Scientist: This site mixes greasy side chains such as leucine and isoleucine with glutamines, tyrosines and charged groups, so a binder must cover nonpolar surface while satisfying its polar neighbours. The target is MntR, a transcriptional regulator from Bacillota, or possibly one domain of it.

Target sequence: MWILLSPSLEDYLEEIYRFHTSLGVVRVTDISHKLNVSLPSVTKAMRKLKALNYITYQKYGHIALTATGNETGKFLVRRNQIIQEFLLMLQANCNIAAEAEAIEHYLSKSTIGSFQALVVFMRKNPDVYQQFYAFLESCQMLDS

The starting design is a 70-residue minibinder: SMTPQEEFLNRAARELLEYEIAYIERFLDQGRGDEVRRSFDRLARIADNNMSPEDAAEYKARLEALRRRL

Here is the predicted structure of the unmutated complex.
């Protein structure tokens, strides 16, 4: 279902979901400012998302999520969060938000599920997590 | 002033830092500071890269106070 969305359209749908949940209203101008794209670009993306049945237009041009749009948007937000938690667990020396956004469009649901399982497993097994991290610190492959 | 998205990462990073600080404190209390010596710079970088400047400064100060017990 959502596998047909380009990375760009995924970003738009994700932001629609975030505004819907945080503000209860989705405004084209808010999307334009958040994504740093022109209003015509937002309008074009909205037309594509409507054609694919992720959104509808409500009275006075308000944007609403369809059931499919809501389910997919929820997944896209959760996917980003799972990748961030995974990178934090690794204690990666990076801008975690930027790296999560850079890679998220290219990971399968199976990979995301495995990342989530590993994060949960390590949270439930702190001694294992600390052993893993001690091993990681002993490795010189990070610096060569 | 943080977005909900930024708040999620900031909160997740705080949870990691609190856990790791408690872990460092236990090792220091046991006289095992050498086993956690490398953690200080790594955790400071995580804070700098993934938290608000105010929160990062808080954790870096706490980490430096603990480093002095080495």

Colleague: Its first two helices face the target. Every structure and outcome here is a computed prediction about that interface, and none is a measurement.

Scientist: In the first round, would L9N+A13I bind less well than the starting design?

Colleague: Yes, far less well, by prediction. The binder's Leu9 originally rests against the target's Gln84, Leu88, Ile96 and Ala97, while Ala13 grazes Leu88. The variant has no reliable pose. Polar asparagine plausibly suits that greasy patch poorly, but either mutation could be responsible.

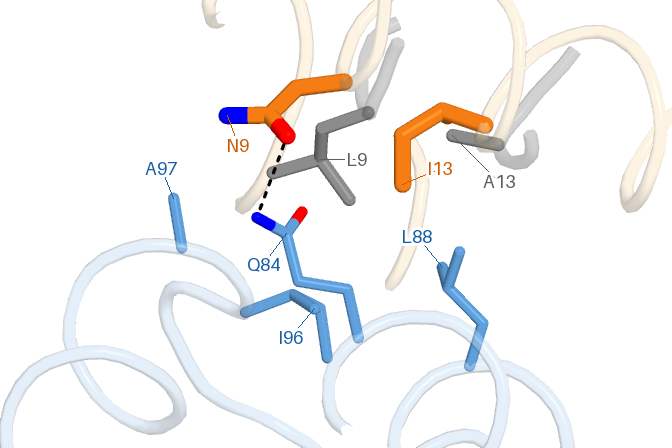
L9N+A13I near the target's Gln84, Leu88, Ile96 and Ala97, with old side chains gray, new ones orange and target residues blue. Here and below, any dashes link polar atoms that lie close in one sampled model; the text follows the consensus of the predictions, so the two can differ.

Scientist: Is F8L+A12L predicted to bind more strongly?

Colleague: No, it appears much weaker. The binder's Phe8 lies against the target's Gln81 and Glu85, and Ala12 just reaches Leu88. With both leucines, the binder cannot be placed confidently, so I can't describe new contacts or divide the blame.

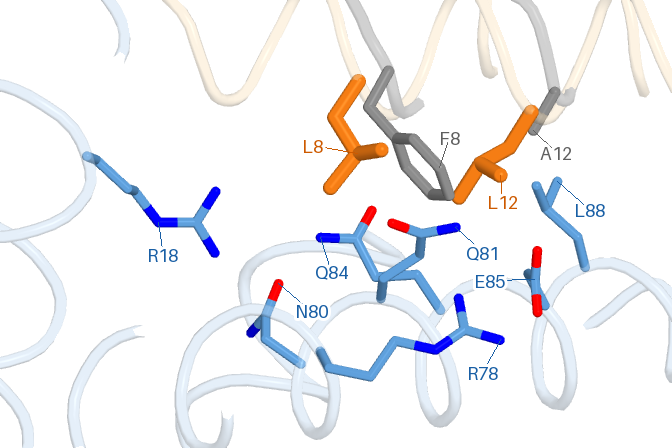
F8L+A12L near the target's Gln81, Glu85 and Leu88.

Scientist: Does F8Q hurt or help?

Colleague: It hurts predicted binding badly, again leaving the pose uncertain. This time the binder's Phe8 changes alone. Its broad, flat ring may cover the target's Gln81 and Glu85 in a way that neither glutamine nor leucine can.

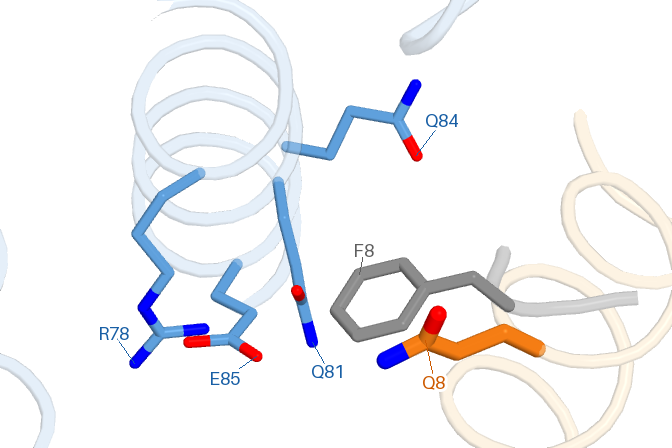
F8Q near the target's Gln81 and Glu85.

Scientist: If E20D were the only difference, would binding remain the same?

Colleague: No, it is expected to increase. The binder's Glu20 hydrogen-bonds to the target's Gln91 and Gln130. Asp20 keeps Gln91, bonds to Tyr129 in place of Gln130, and nestles against Tyr129 and Tyr133. The binder's Ser39 also gains contact with the target's Tyr133 and Glu137, so the shorter acid may let both helices settle closer. This becomes the running best.

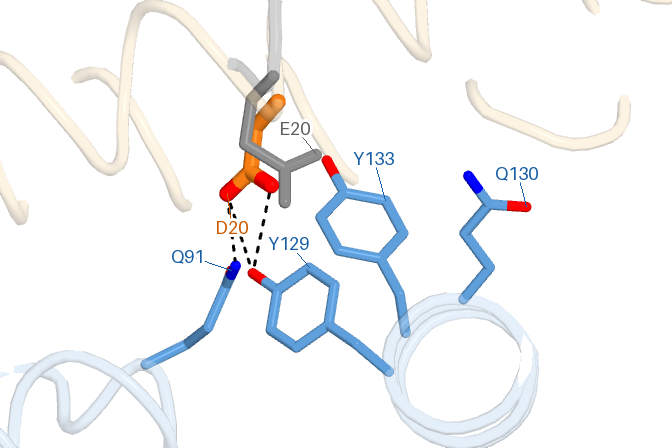
E20D among the target's Gln91, Tyr129, Gln130 and Tyr133.

Scientist: How does Q5Y+R37N alter the interaction?

Colleague: The modelled interaction is greatly diminished, with no trustworthy pose. In the running best, the binder's Gln5 leans on the target's Arg18 and hydrogen-bonds to Glu101, whereas Arg37 only brushes Glu137. Replacing the better-connected glutamine with a bulky ring is the likelier cause, though that remains an inference.

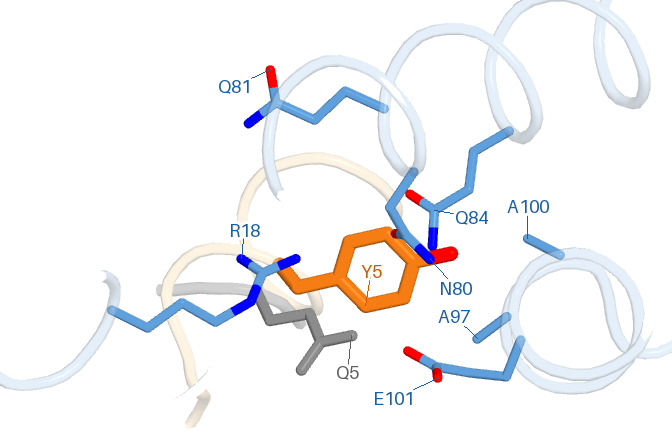
Q5Y, with the variant laid onto the earlier design's pose, near the target's Arg18 and Glu101.

Scientist: Tell me whether I46L affects binding.

Colleague: It seems to: predicted binding weakens sharply. The binder's Ile46 sits against the target's Gln91, and Leu46 reaches Leu88 as well. However, the binder's Ser39 loses its packing with the target's Tyr133, and Arg45 its packing with Asn93. Moving the side chain's branch point may shift the second helix, at a cost the added contact doesn't repay.

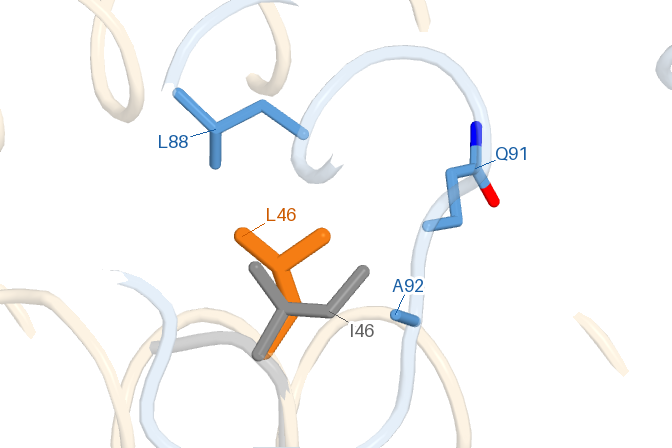
I46L near the target's Leu88, Gln91 and Ala92.

Scientist: Would A13I+S39A bind less well than the running best?

Colleague: Yes, it is predicted to be much weaker. The binder's Ser39 hydrogen-bonds to the target's Tyr133 and Glu137; alanine, lacking the hydroxyl, keeps only a backbone bond to Glu137. The binder's Ile13 now presses on the target's Leu88, but Leu9 loses that contact, and Asp20 loses its bond to the target's Tyr129. Both crowding and lost hydrogen bonds could contribute.

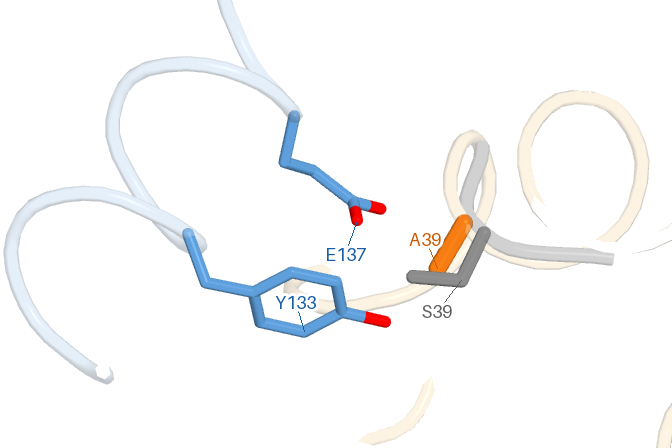
S39A near the target's Tyr133 and Glu137.

Scientist: Is A12K+L16Y predicted to bind more strongly?

Colleague: Yes, it appears stronger. Where the binder's Ala12 only skims the target's Leu88, Lys12 forms a salt bridge with Glu85, despite the like charge of the target's Arg123 nearby. The binder's Tyr16 keeps leucine's contact with Leu88, extends to Met89 and hydrogen-bonds to Glu85. The binder's Glu15 also pairs with Arg123. Both mutations carry forward, and they share the credit.

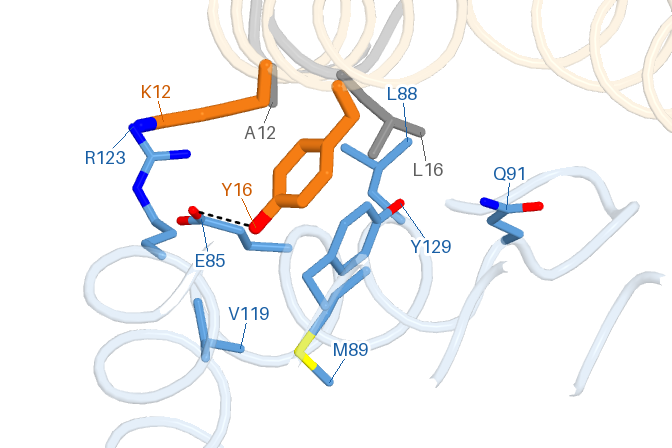
A12K+L16Y near the target's Glu85, Leu88, Met89 and Arg123.

Scientist: Say whether R42K+N50Q hurts or helps.

Colleague: It hurts considerably in the prediction. The binder's Arg42 hydrogen-bonds to the target's Gln91 and forms a salt bridge with Glu137; lysine retains the bond but loses the bridge. The binder's Asn50 bonds to the target backbone at Cys94 and Ile96, while the longer glutamine misses the Ile96 bond. These look like conservative swaps, yet reach and geometry may matter at either position.

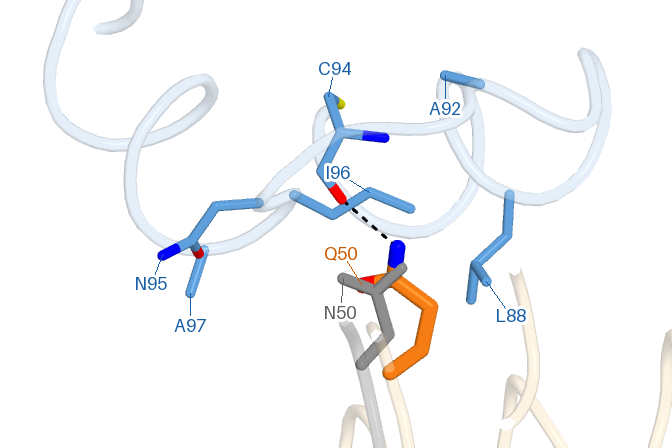
N50Q near the target's Cys94, Asn95 and Ile96.

Scientist: With S1N as the only difference, would binding remain the same?

Colleague: Yes, predicted binding is about the same. Neither serine nor asparagine at the binder's tip makes lasting contact with the target. A few distant contacts drop out, including the bond from the binder's Tyr19 to the target's Gln130, without evident cost. The running best stands.

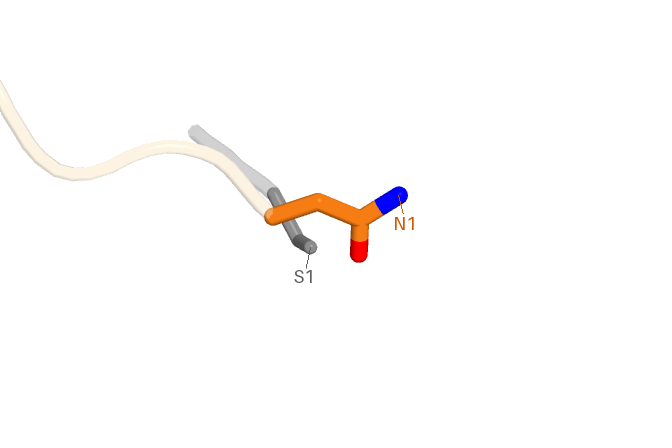
S1N, with no target residue close enough to be drawn.

Scientist: State how Y19F alters the interaction.

Colleague: It leaves the modelled interaction essentially unaltered. The binder's Tyr19 hydrogen-bonds to the target's Gln130 and the backbone of Pro126. Phenylalanine gives up those bonds and the Gln130 contact, but still lies against Pro126 and Tyr129, suggesting that the ring matters more than the hydroxyl. Tyr19 stays.

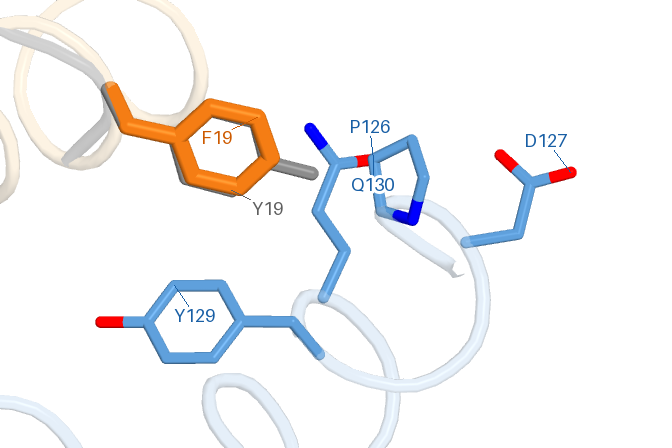
Y19F near the target's Pro126, Tyr129 and Gln130.

Scientist: Does A13Q+V36E affect binding?

Colleague: It seems to: computed binding falls steeply. The binder's Gln13 contacts the target's Leu88 more fully than alanine does, while Leu9 slips off the target's Gln84. The binder's Val36 is at the fringe of the target's Glu137, and Glu36 makes no steady contact. Crowding at 13 or repulsion between the acids is possible, but the contacts don't settle it.

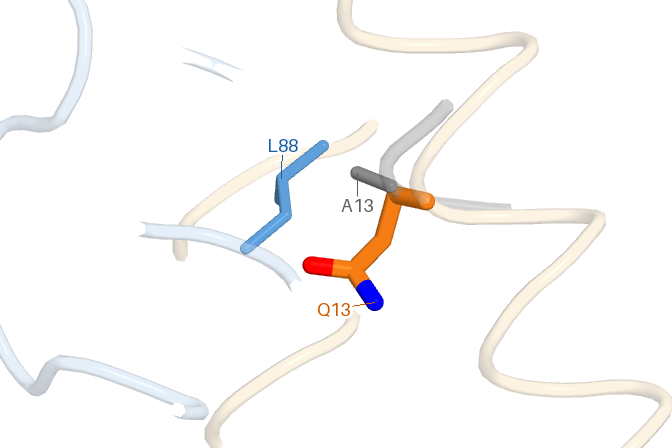
A13Q beside the target's Leu88.

Scientist: Would E35Y+N50A bind less well than the running best?

Colleague: Yes, it is expected to bind far less well. The binder's position 35 hardly reaches the target's Glu137 with either side chain. Ala50, though, loses asparagine's bonds to the target backbone at Cys94 and Ile96, and only skims Leu88 and Ile96. That points to the amide, as does the earlier glutamine variant, although neither isolates it.

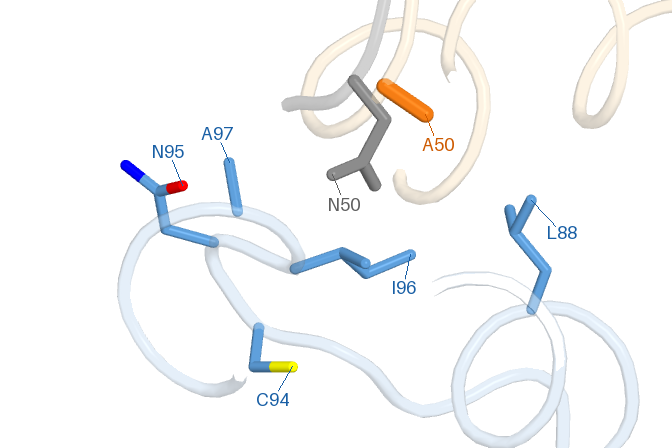
N50A near the target's Leu88, Cys94 and Ile96.

Scientist: Is K12Y predicted to bind more strongly?

Colleague: No, it appears far weaker. The binder's Tyr12 still touches the target's Glu85 and removes the like charge beside Arg123, but it cannot form lysine's salt bridge. Since this mutation comes alone, it supports lysine here, probably because pairing with Glu85 outweighs that repulsion.

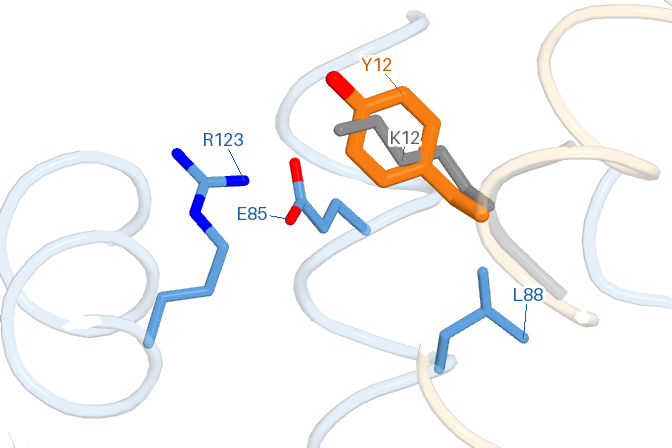
K12Y near the target's Glu85, Leu88 and Arg123.

Scientist: Does Y23W hurt or help?

Colleague: It hurts predicted binding. The binder's Tyr23 rests on the target's Gln130 and Tyr133, and tryptophan adds Ala134. The binder's Tyr19 loses Gln130, but that also happens in variants with comparable predictions, so the contacts leave this decline unexplained.

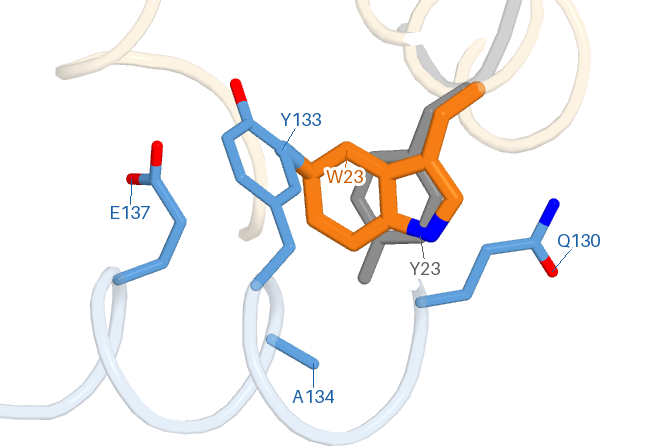
Y23W near the target's Gln130, Tyr133 and Ala134.

Scientist: If F27I+N49K were the only difference, would binding remain the same?

Colleague: No, it is predicted to increase. The binder's position 27 has no steady target contact before or after. Its Asn49 simply touches the target's Cys94, whereas the longer Lys49 also hydrogen-bonds to the side chain and backbone of Asn93. The binder's Ile46 gains the target's Ala92, though Tyr16 lets go of Glu85. Lysine is the likelier contributor, but an indirect effect from Ile27 is possible. Both join the running best.

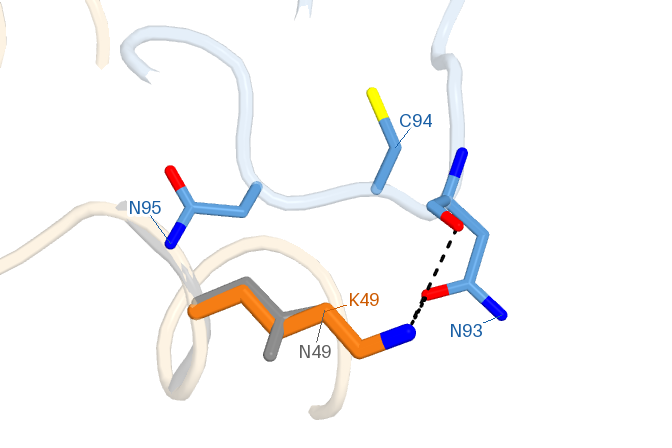
N49K near the target's Asn93, Cys94 and Asn95.

Scientist: How does L9E+A13I alter the interaction?

Colleague: The predicted interaction is severely diminished. The binder's Glu9 hydrogen-bonds to the target's Gln84 but abandons leucine's contacts with Leu88 and Ile96, while Ile13, like alanine, scarcely meets Leu88. A charged group probably fits this greasy patch badly, much as asparagine seems to. Both variants include A13I, however, so position 9 is never tested alone.

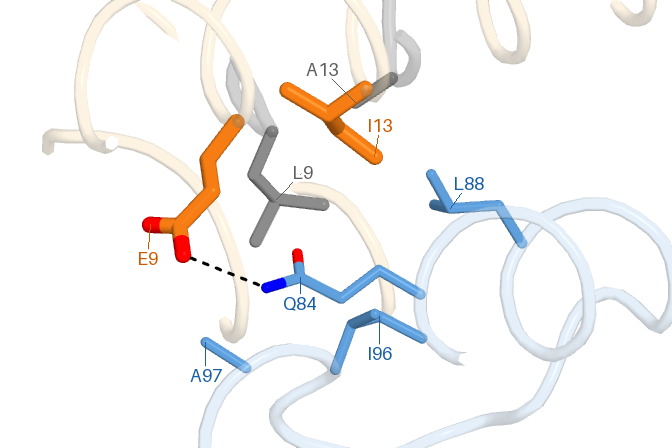
L9E+A13I near the target's Gln84, Leu88, Ile96 and Ala97.

Scientist: Which design is best overall?

Colleague: The one carrying A12K+L16Y+E20D+F27I+N49K. It has a confidently modelled interface and is predicted to bind far better than the starting design.

Final sequence: SMTPQEEFLNRKAREYLEYDIAYIERILDQGRGDEVRRSFDRLARIADKNMSPEDAAEYKARLEALRRRL

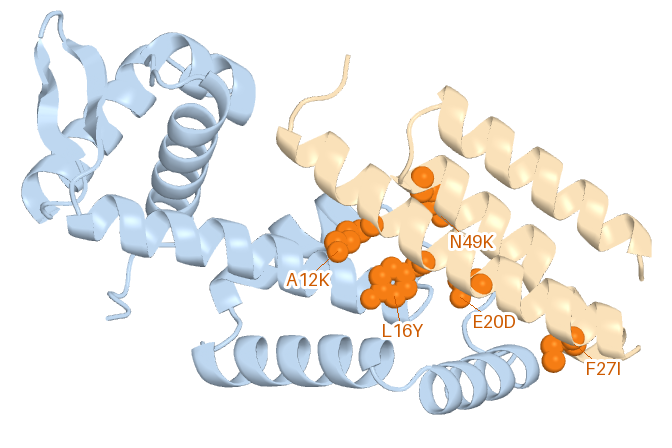
The whole final complex, with the target pale blue, the binder pale orange and side chains that differ from the start as orange spheres.

Scientist: So what does this target want from a binder?

Colleague: On the binder's first helix, the predictions favor Phe8 against the target's Gln81, nonpolar Leu9 on Leu88 and Ile96, and positive Lys12 opposite Glu85. Tyr16 covers the target's Leu88 and Met89, either tyrosine or phenylalanine at 19 meets Pro126 and Tyr129, and a short acid at 20 fits by Tyr129 and Tyr133.

On the second helix, they favor Ser39's hydroxyl for the target's Tyr133 and Glu137, Arg42 spanning Gln91 and Glu137, and isoleucine at 46. Lys49 and Asn50 supply hydrogen bonds to the target's loop from Asn93 to Ile96.

They disfavor glutamine at 8, tyrosine at 12, tryptophan at 23 and leucine at 46. Less certainly, because those mutations come in pairs, they argue against a bulky ring at 5, polar groups at 9, anything larger than alanine at 13, and replacing Ser39, Arg42 or Asn50. Throughout, they favor matching shape and polar partners over simply touching more of the target.